User: The target is a Nudix hydrolase domain-containing protein from Lachnospiraceae.

Target sequence: MRLLKKITDMEILNKEGITEAEPRFAARAVMVNDNNEIAVMYSPVFHLYSLPGGGIQDGENRREAVKREVLEETGYLCEIVQELGYVYENRAHCDFVQYSYYYVVKTAGLQGQTNLEEDERKSGMHVQWHSLEETIRLITDPVHDTVQKKFIQAKDRTALEEFLRVRKTD

Starting nanobody, numbered sequentially: EVQLVESGGGLVQAGESLRLSCAASGSILNILFMGWYRQPPGKQREGVAAISSSGDTLYAESVKGRFAISKANAKNTVYLQMNSLRPEDTAVYYCKVDSIEADYWGQGTQVTVSS

Predicted structure:
């Protein structure tokens, strides 16, 4: 899977620094339904829009992880359409390294029970479906007041930019 | 080679029930989901119901409360009980098995619901 972007404290905080912390691995999705709408996770407590996804568990590969996380967070079963690429984050200010692998996935409307982690549930996190144009606005337009949200916004913006690029070359 | 074989389709009147079944003709390892998709006349194929290897069920909103998916644990067989059928349920119904290695599709069975 191709590197889309390296995001560091320099880009977000205008601070030099690189950490060698043990990396976390995550799988995330640009998820499309039959109406060409994109799944967007909204956390009202944080006023944050993000793409669905989360950490890869021991014994699972990236493809299994994205299917599981999408089902848990959105309630929908998905199929992988293609790979987009990965984003490398190095957050030296908090000793955190993450690789986020992005996929394009689709759903045919099969819905089950969501299974949110406690912090996700407490934040009120839930799925919304928006046009691609509105998804880009919701994720990229906000000016966030915390460093964590700025990193989340930067990586999801990168994925959406790549999604736009592969659609135009289709 | 693995083949999925659907049965139980046919012509029924609105309000009646049908039960579909699907069995694999070979061995499929590491099944994640088994389920049903349908293609209404002139429309795109859409999901109907799925069941995980652990028994968790998923449904399309349009069939919740009317359709029930189940499986036979030892036989790689999935069933779809379709109750309170409506003319808009008219479609070709396809069995699908999602495994870690591959996705498998059946040939389809016609369900026609007359008013």

All structures and binding effects here come from computation, not measurement.

The binder's Lys96, in CDR3, forms a salt bridge with target Glu79. Estimate whether K96R improves, impairs, or maintains binding.

Reply: It likely impairs binding, so the starting design remains the incumbent, the best so far. The mutant cannot be placed confidently on the target. Arginine keeps the charge, so its larger, flatter tip may be the problem.

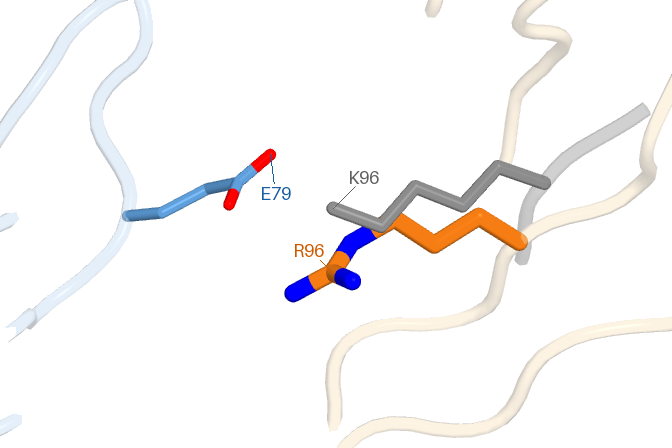
K96R beside Glu79, with the old side chain gray, the new one orange and target residues blue. Throughout, dashed lines are the polar contacts of just the one model drawn; the discussion ignores those that don't recur across predictions.

User: In CDR2, the binder's Tyr59 makes a backbone-to-backbone hydrogen bond with target Gln111. Rate Y59H: helps, hurts, or neutral?

Reply: Neutral, by prediction, and the incumbent stays. Histidine makes the same bond, which probably survives because it involves neither side chain.

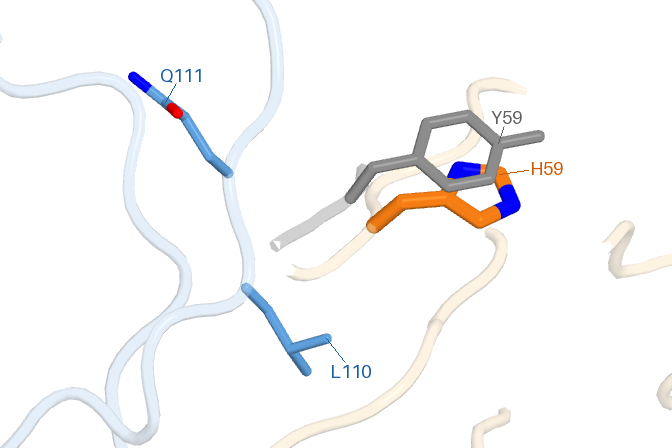
Y59H with target Leu110 and Gln111.

User: The binder's Thr57, also in CDR2, only grazes target Gln111 and Gly112. Can T57Q be regarded as beneficial for engaging the target?

Reply: No, it is predicted to be inconsequential and is not kept. Glutamine brushes the same residues, apparently finding no partner for its longer reach.

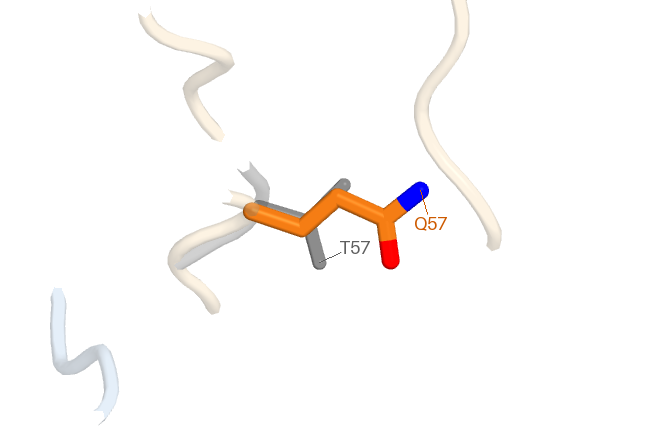
T57Q, with no target residue near enough to draw.

User: The binder's Phe33, in CDR1, rests against target Leu71 and Leu77. Its Leu58, in CDR2, touches both, plus Leu110, Gln111 and Gly112. Do F33K and L58W together strengthen the binder's hold?

Reply: No, predicted binding gets weaker, and both are dropped. No reliable bound arrangement emerges. Lysine brings charge to a hydrophobic patch and tryptophan may crowd it, but their effects cannot be separated.

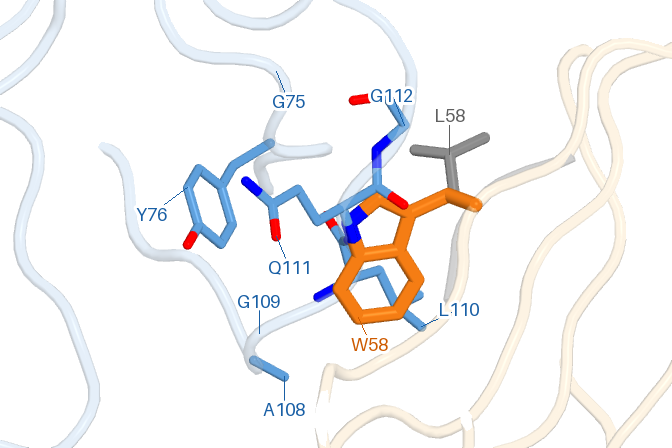
L58W, laid onto the earlier design's pose, near target Ala108, Leu110, Gln111 and Gly112.

User: The binder's Ile100, in CDR3, lies against target Glu64. Does the I100Y mutant show enhanced affinity over the incumbent?

Reply: No, predicted affinity is diminished, and the incumbent stands. The mutant's placement is uncertain, so contacts offer no explanation. A broad, rigid ring may fit poorly here.

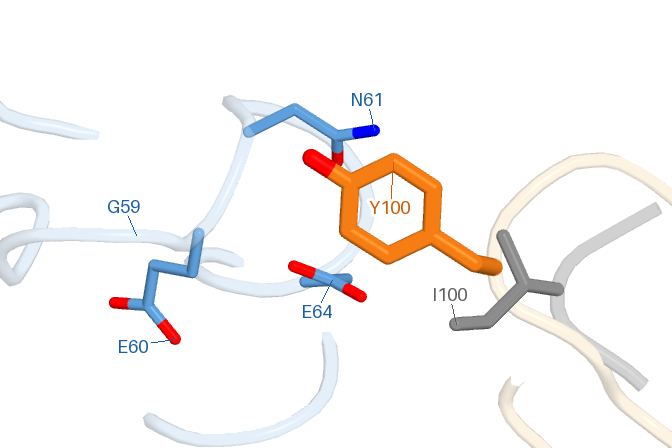
I100Y with target Gly59, Glu60, Asn61 and Glu64.

User: The binder's Leu58 sits among target Leu71, Leu77 and Leu110. Does L58E strengthen binding?

Reply: No, modelled binding gets weaker, so leucine stays. The prediction settles on no dependable complex. Burying a carboxylate among leucines would cost it its water without supplying a countercharge.

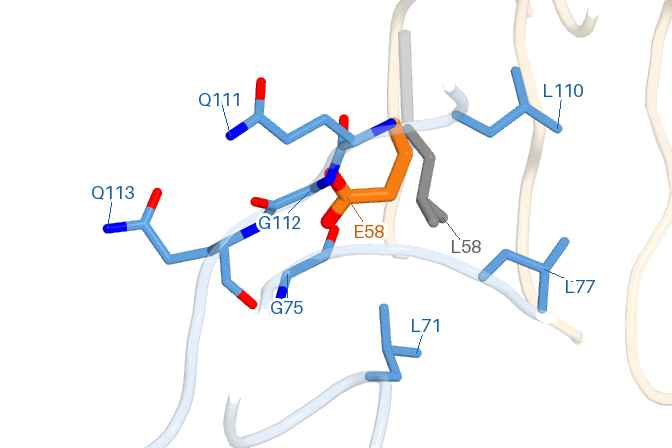
L58E, laid onto the earlier design's pose, near target Leu71, Leu77, Leu110 and Gln111.

User: Back to the binder's Thr57, at the fringe of target Gln111 and Gly112. Estimate whether T57K improves, impairs, or maintains binding.

Reply: It likely maintains binding and is not adopted. Lysine skims the same pair. With threonine, glutamine and lysine all comparable, this side chain probably faces mostly solvent.

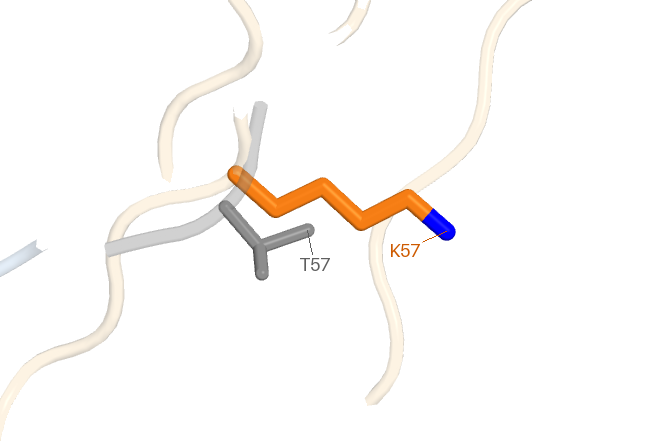
T57K, with no target residue within drawing range.

User: The binder's Asn30, in CDR1, has no consistent contact with the target. Rate N30R: helps, hurts, or neutral?

Reply: It helps in the prediction, and this mutant becomes the incumbent. Arg30 forms a salt bridge with target Glu64, and the binder's Asp98 gains another with target Lys67. Arginine's length and charge plausibly let it reach a helix that asparagine could not engage.

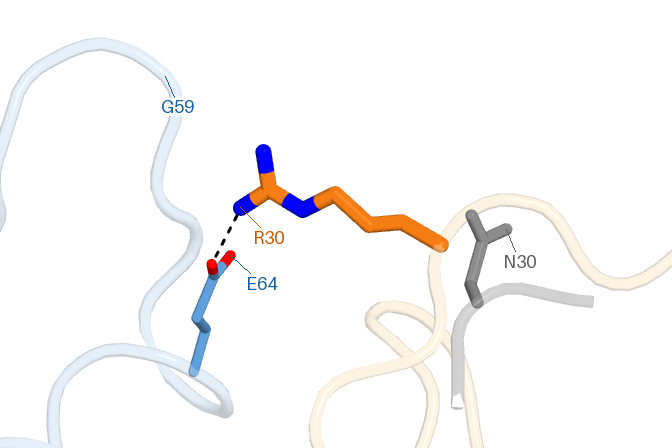
N30R with target Gly59 and Glu64.

User: The binder's Asp56, in CDR2, makes no lasting target contact. Can D56Q be regarded as beneficial?

Reply: Yes, it is predicted to be beneficial and joins N30R in the incumbent. Gln56 lightly touches target Leu71, Gly112 and Gln113. Such faint contacts explain little, though a neutral amide may sit more comfortably than a carboxylate beside the hydrophobic patch.

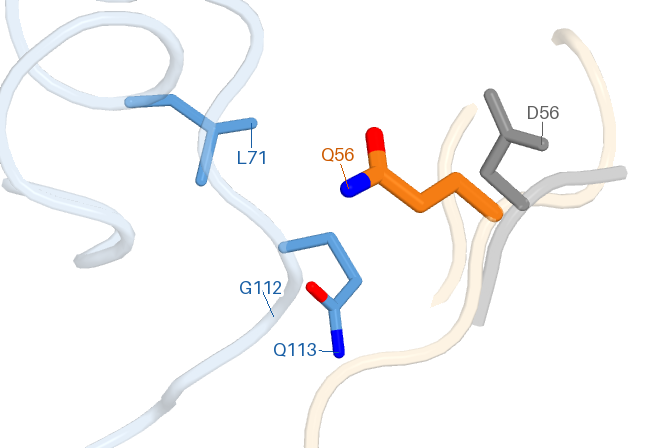
D56Q with target Leu71, Gly112 and Gln113.

User: The binder's Phe33 covers target Leu71 and Leu77, while its Ala102, in CDR3, grazes target Arg63. Do F33I and A102W together strengthen the hold?

Reply: No, predicted binding gets far weaker, and neither is kept. Ile33 reaches only Leu77, and Trp102 finds no stable partner. The binder's Gln56 now leans on Leu71, but its Tyr37 and Gly47 lose target Ala108, and its Asp103 loses a salt bridge with Arg63. Such scattered losses suggest the binder shifts, and either mutation could be responsible.

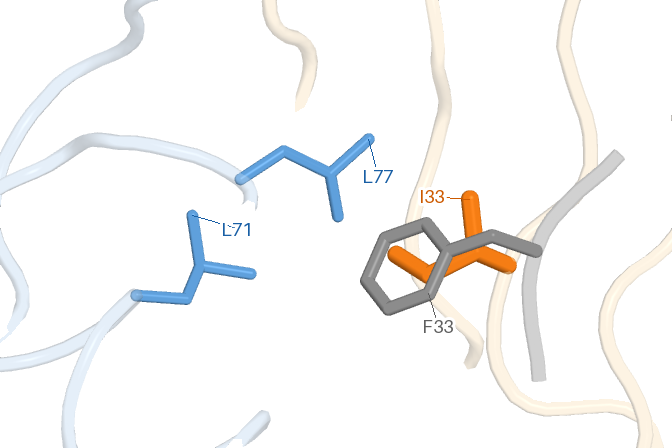
F33I with target Leu71 and Leu77.

User: Take the binder's Phe33 alone, against target Leu71 and Leu77. Does the F33Y mutant show enhanced affinity over the incumbent?

Reply: Yes, predicted affinity is enhanced, and F33Y is carried forward. Tyrosine keeps an aromatic face against both leucines. The contacts do not explain the gain, since the added hydroxyl has no evident target partner.

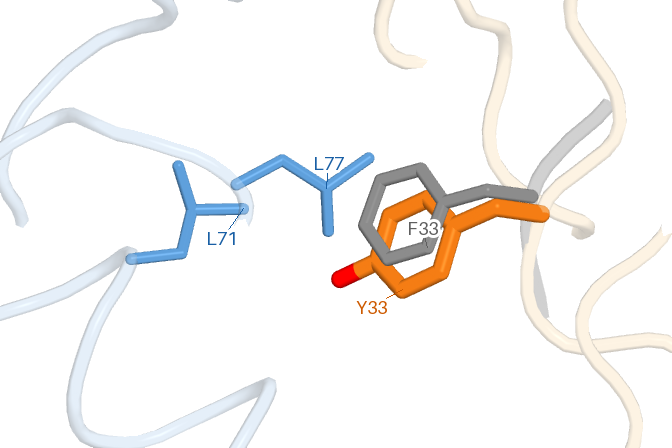
F33Y with target Leu71 and Leu77.

User: The binder's Glu101 and Ala102, in CDR3, both just brush target Arg63. Do E101W and A102D together strengthen binding?

Reply: No, computed binding gets much weaker, and the incumbent stays. Neither new residue holds a target contact. The binder's Tyr37 trades target Leu110 for a hydrogen bond to Glu79, and its Gly47 loses the backbone bond to Ala108. Its Ile100 settles against target Glu64 and its Lys96 moves away from the like-charged target Lys67, evidently without compensating. A reshaped CDR3 may be displacing the framework, though neither mutation can be singled out.

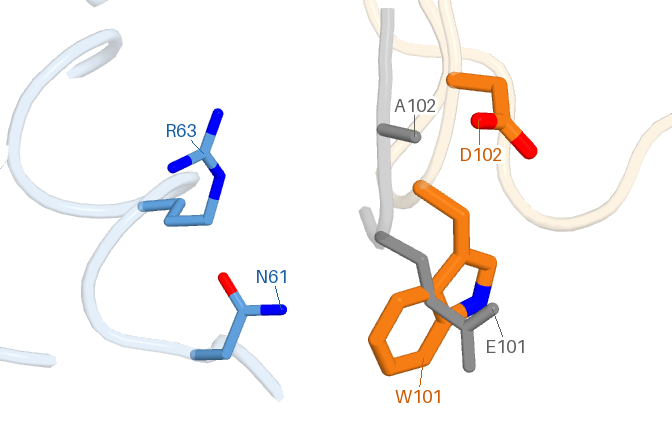
E101W and A102D with target Asn61 and Arg63.

User: The binder's Ser99, in CDR3, grazes target Arg63, and its Ile100 now makes a backbone hydrogen bond to target Asn61. Estimate whether S99G with I100R improves, impairs, or maintains binding.

Reply: The pair likely improves binding, and both enter the incumbent. Gly99 still only skims Arg63. Arg100 retains the bond to Asn61, lies along Asn61 and Glu64, hydrogen-bonds to the backbone of target Gly59 and forms a salt bridge with Glu64. A flexible, positive side chain seems to suit this acidic spot better than tyrosine did, but glycine may also help the loop bend, so the credit stays with the pair.

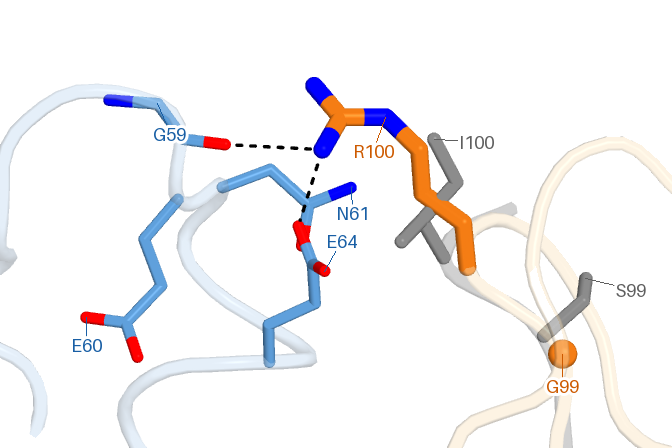
I100R and S99G with target Gly59, Glu60, Asn61 and Glu64.

User: The binder's Leu58 now contacts target Leu71, Leu110, Gln111 and Gly112. Rate L58V: helps, hurts, or neutral?

Reply: It hurts in the prediction, so leucine remains. Valine keeps Leu110 and Gln111 and picks up Leu77, but gives up Leu71 and Gly112. The binder's Gln56 gains a hydrogen bond to the backbone of target Gln113, while its Tyr37 loses Leu110. Its Arg45 loses a salt bridge with target Glu79, along with an unfavorable approach to Lys106. Given the glutamate result too, this site probably needs both hydrophobicity and leucine's reach.

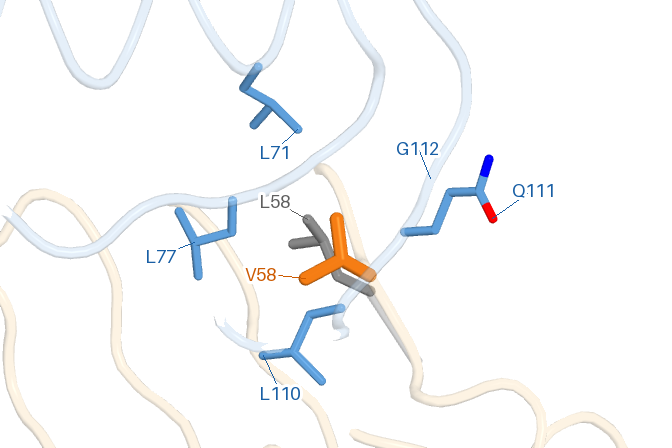
L58V with target Leu71, Leu77, Leu110, Gln111 and Gly112.

User: The binder's Leu32, in CDR1, rests on target Glu64, and its Ser52, in CDR2, has no regular contact. Can L32F with S52T be regarded as beneficial?

Reply: No, the pair is predicted to be detrimental and is not kept. Phe32 lies against target Lys67, Arg68, Leu71 and Leu77, and Thr52 grazes Leu71. New hydrogen bonds link binder Tyr37, Gln56 and Gly99 to target Glu79, Gln113 and Lys67, respectively. However, binder Tyr33 loses Leu71, Tyr37 loses Leu110 and Arg45 loses its salt bridge with Glu79. The new ring may compete with Tyr33 for the leucines, although threonine's part is unresolved.

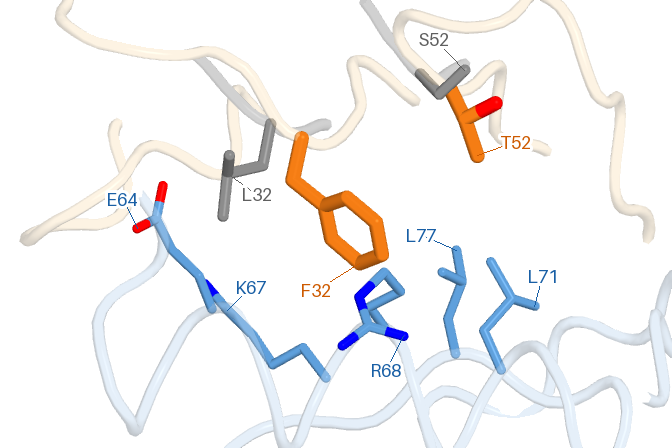
L32F and S52T with target Glu64, Lys67, Arg68, Leu71 and Leu77.

User: Which design comes out best overall?

Reply: The one carrying N30R, F33Y, D56Q, S99G and I100R. It is predicted to bind far better than the start, with a confidently modelled interface.

Final sequence: EVQLVESGGGLVQAGESLRLSCAASGSILRILYMGWYRQPPGKQREGVAAISSSGQTLYAESVKGRFAISKANAKNTVYLQMNSLRPEDTAVYYCKVDGREADYWGQGTQVTVSS

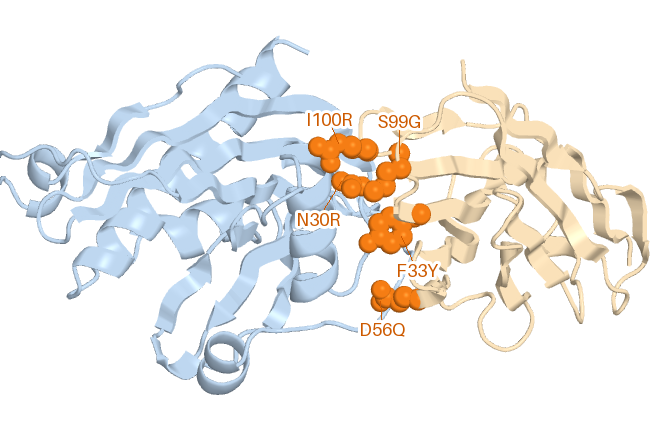
The whole final complex, with the target pale blue, the binder pale orange and side chains that differ from the start as orange spheres.

User: What does this target want from a binder?

Reply: The predictions favor hydrophobic cover for target Leu71, Leu77 and Leu110, supplied by tyrosine at binder position 33, leucine at 58 and the framework's Tyr37. Backbone hydrogen bonds from binder Gly47 and Tyr59 secure target Ala108 and Gln111.

Around that patch, they favor complementary charges. Arginines at binder positions 30 and 100, the latter alongside Gly99, meet target Glu64 and the Gly59 backbone. Binder Asp98 and Asp103 pair with target Lys67, Asp103 also reaches Arg63, and binder Arg45 and Lys96 pair with target Glu79. Glutamine is preferred to aspartate at binder position 56, while 57 and 59 tolerate the substitutions tried.

On the binder, the predictions argue against a negative or shorter side chain at 58, arginine at 96 and tyrosine at 100. They also caution against lysine or isoleucine at 33, added bulk at 32, 52 or 58, and replacing Glu101 or Ala102, though that evidence comes only from paired mutations. New contacts do not appear to pay when they come at the expense of the established hydrophobic fit and backbone bonds.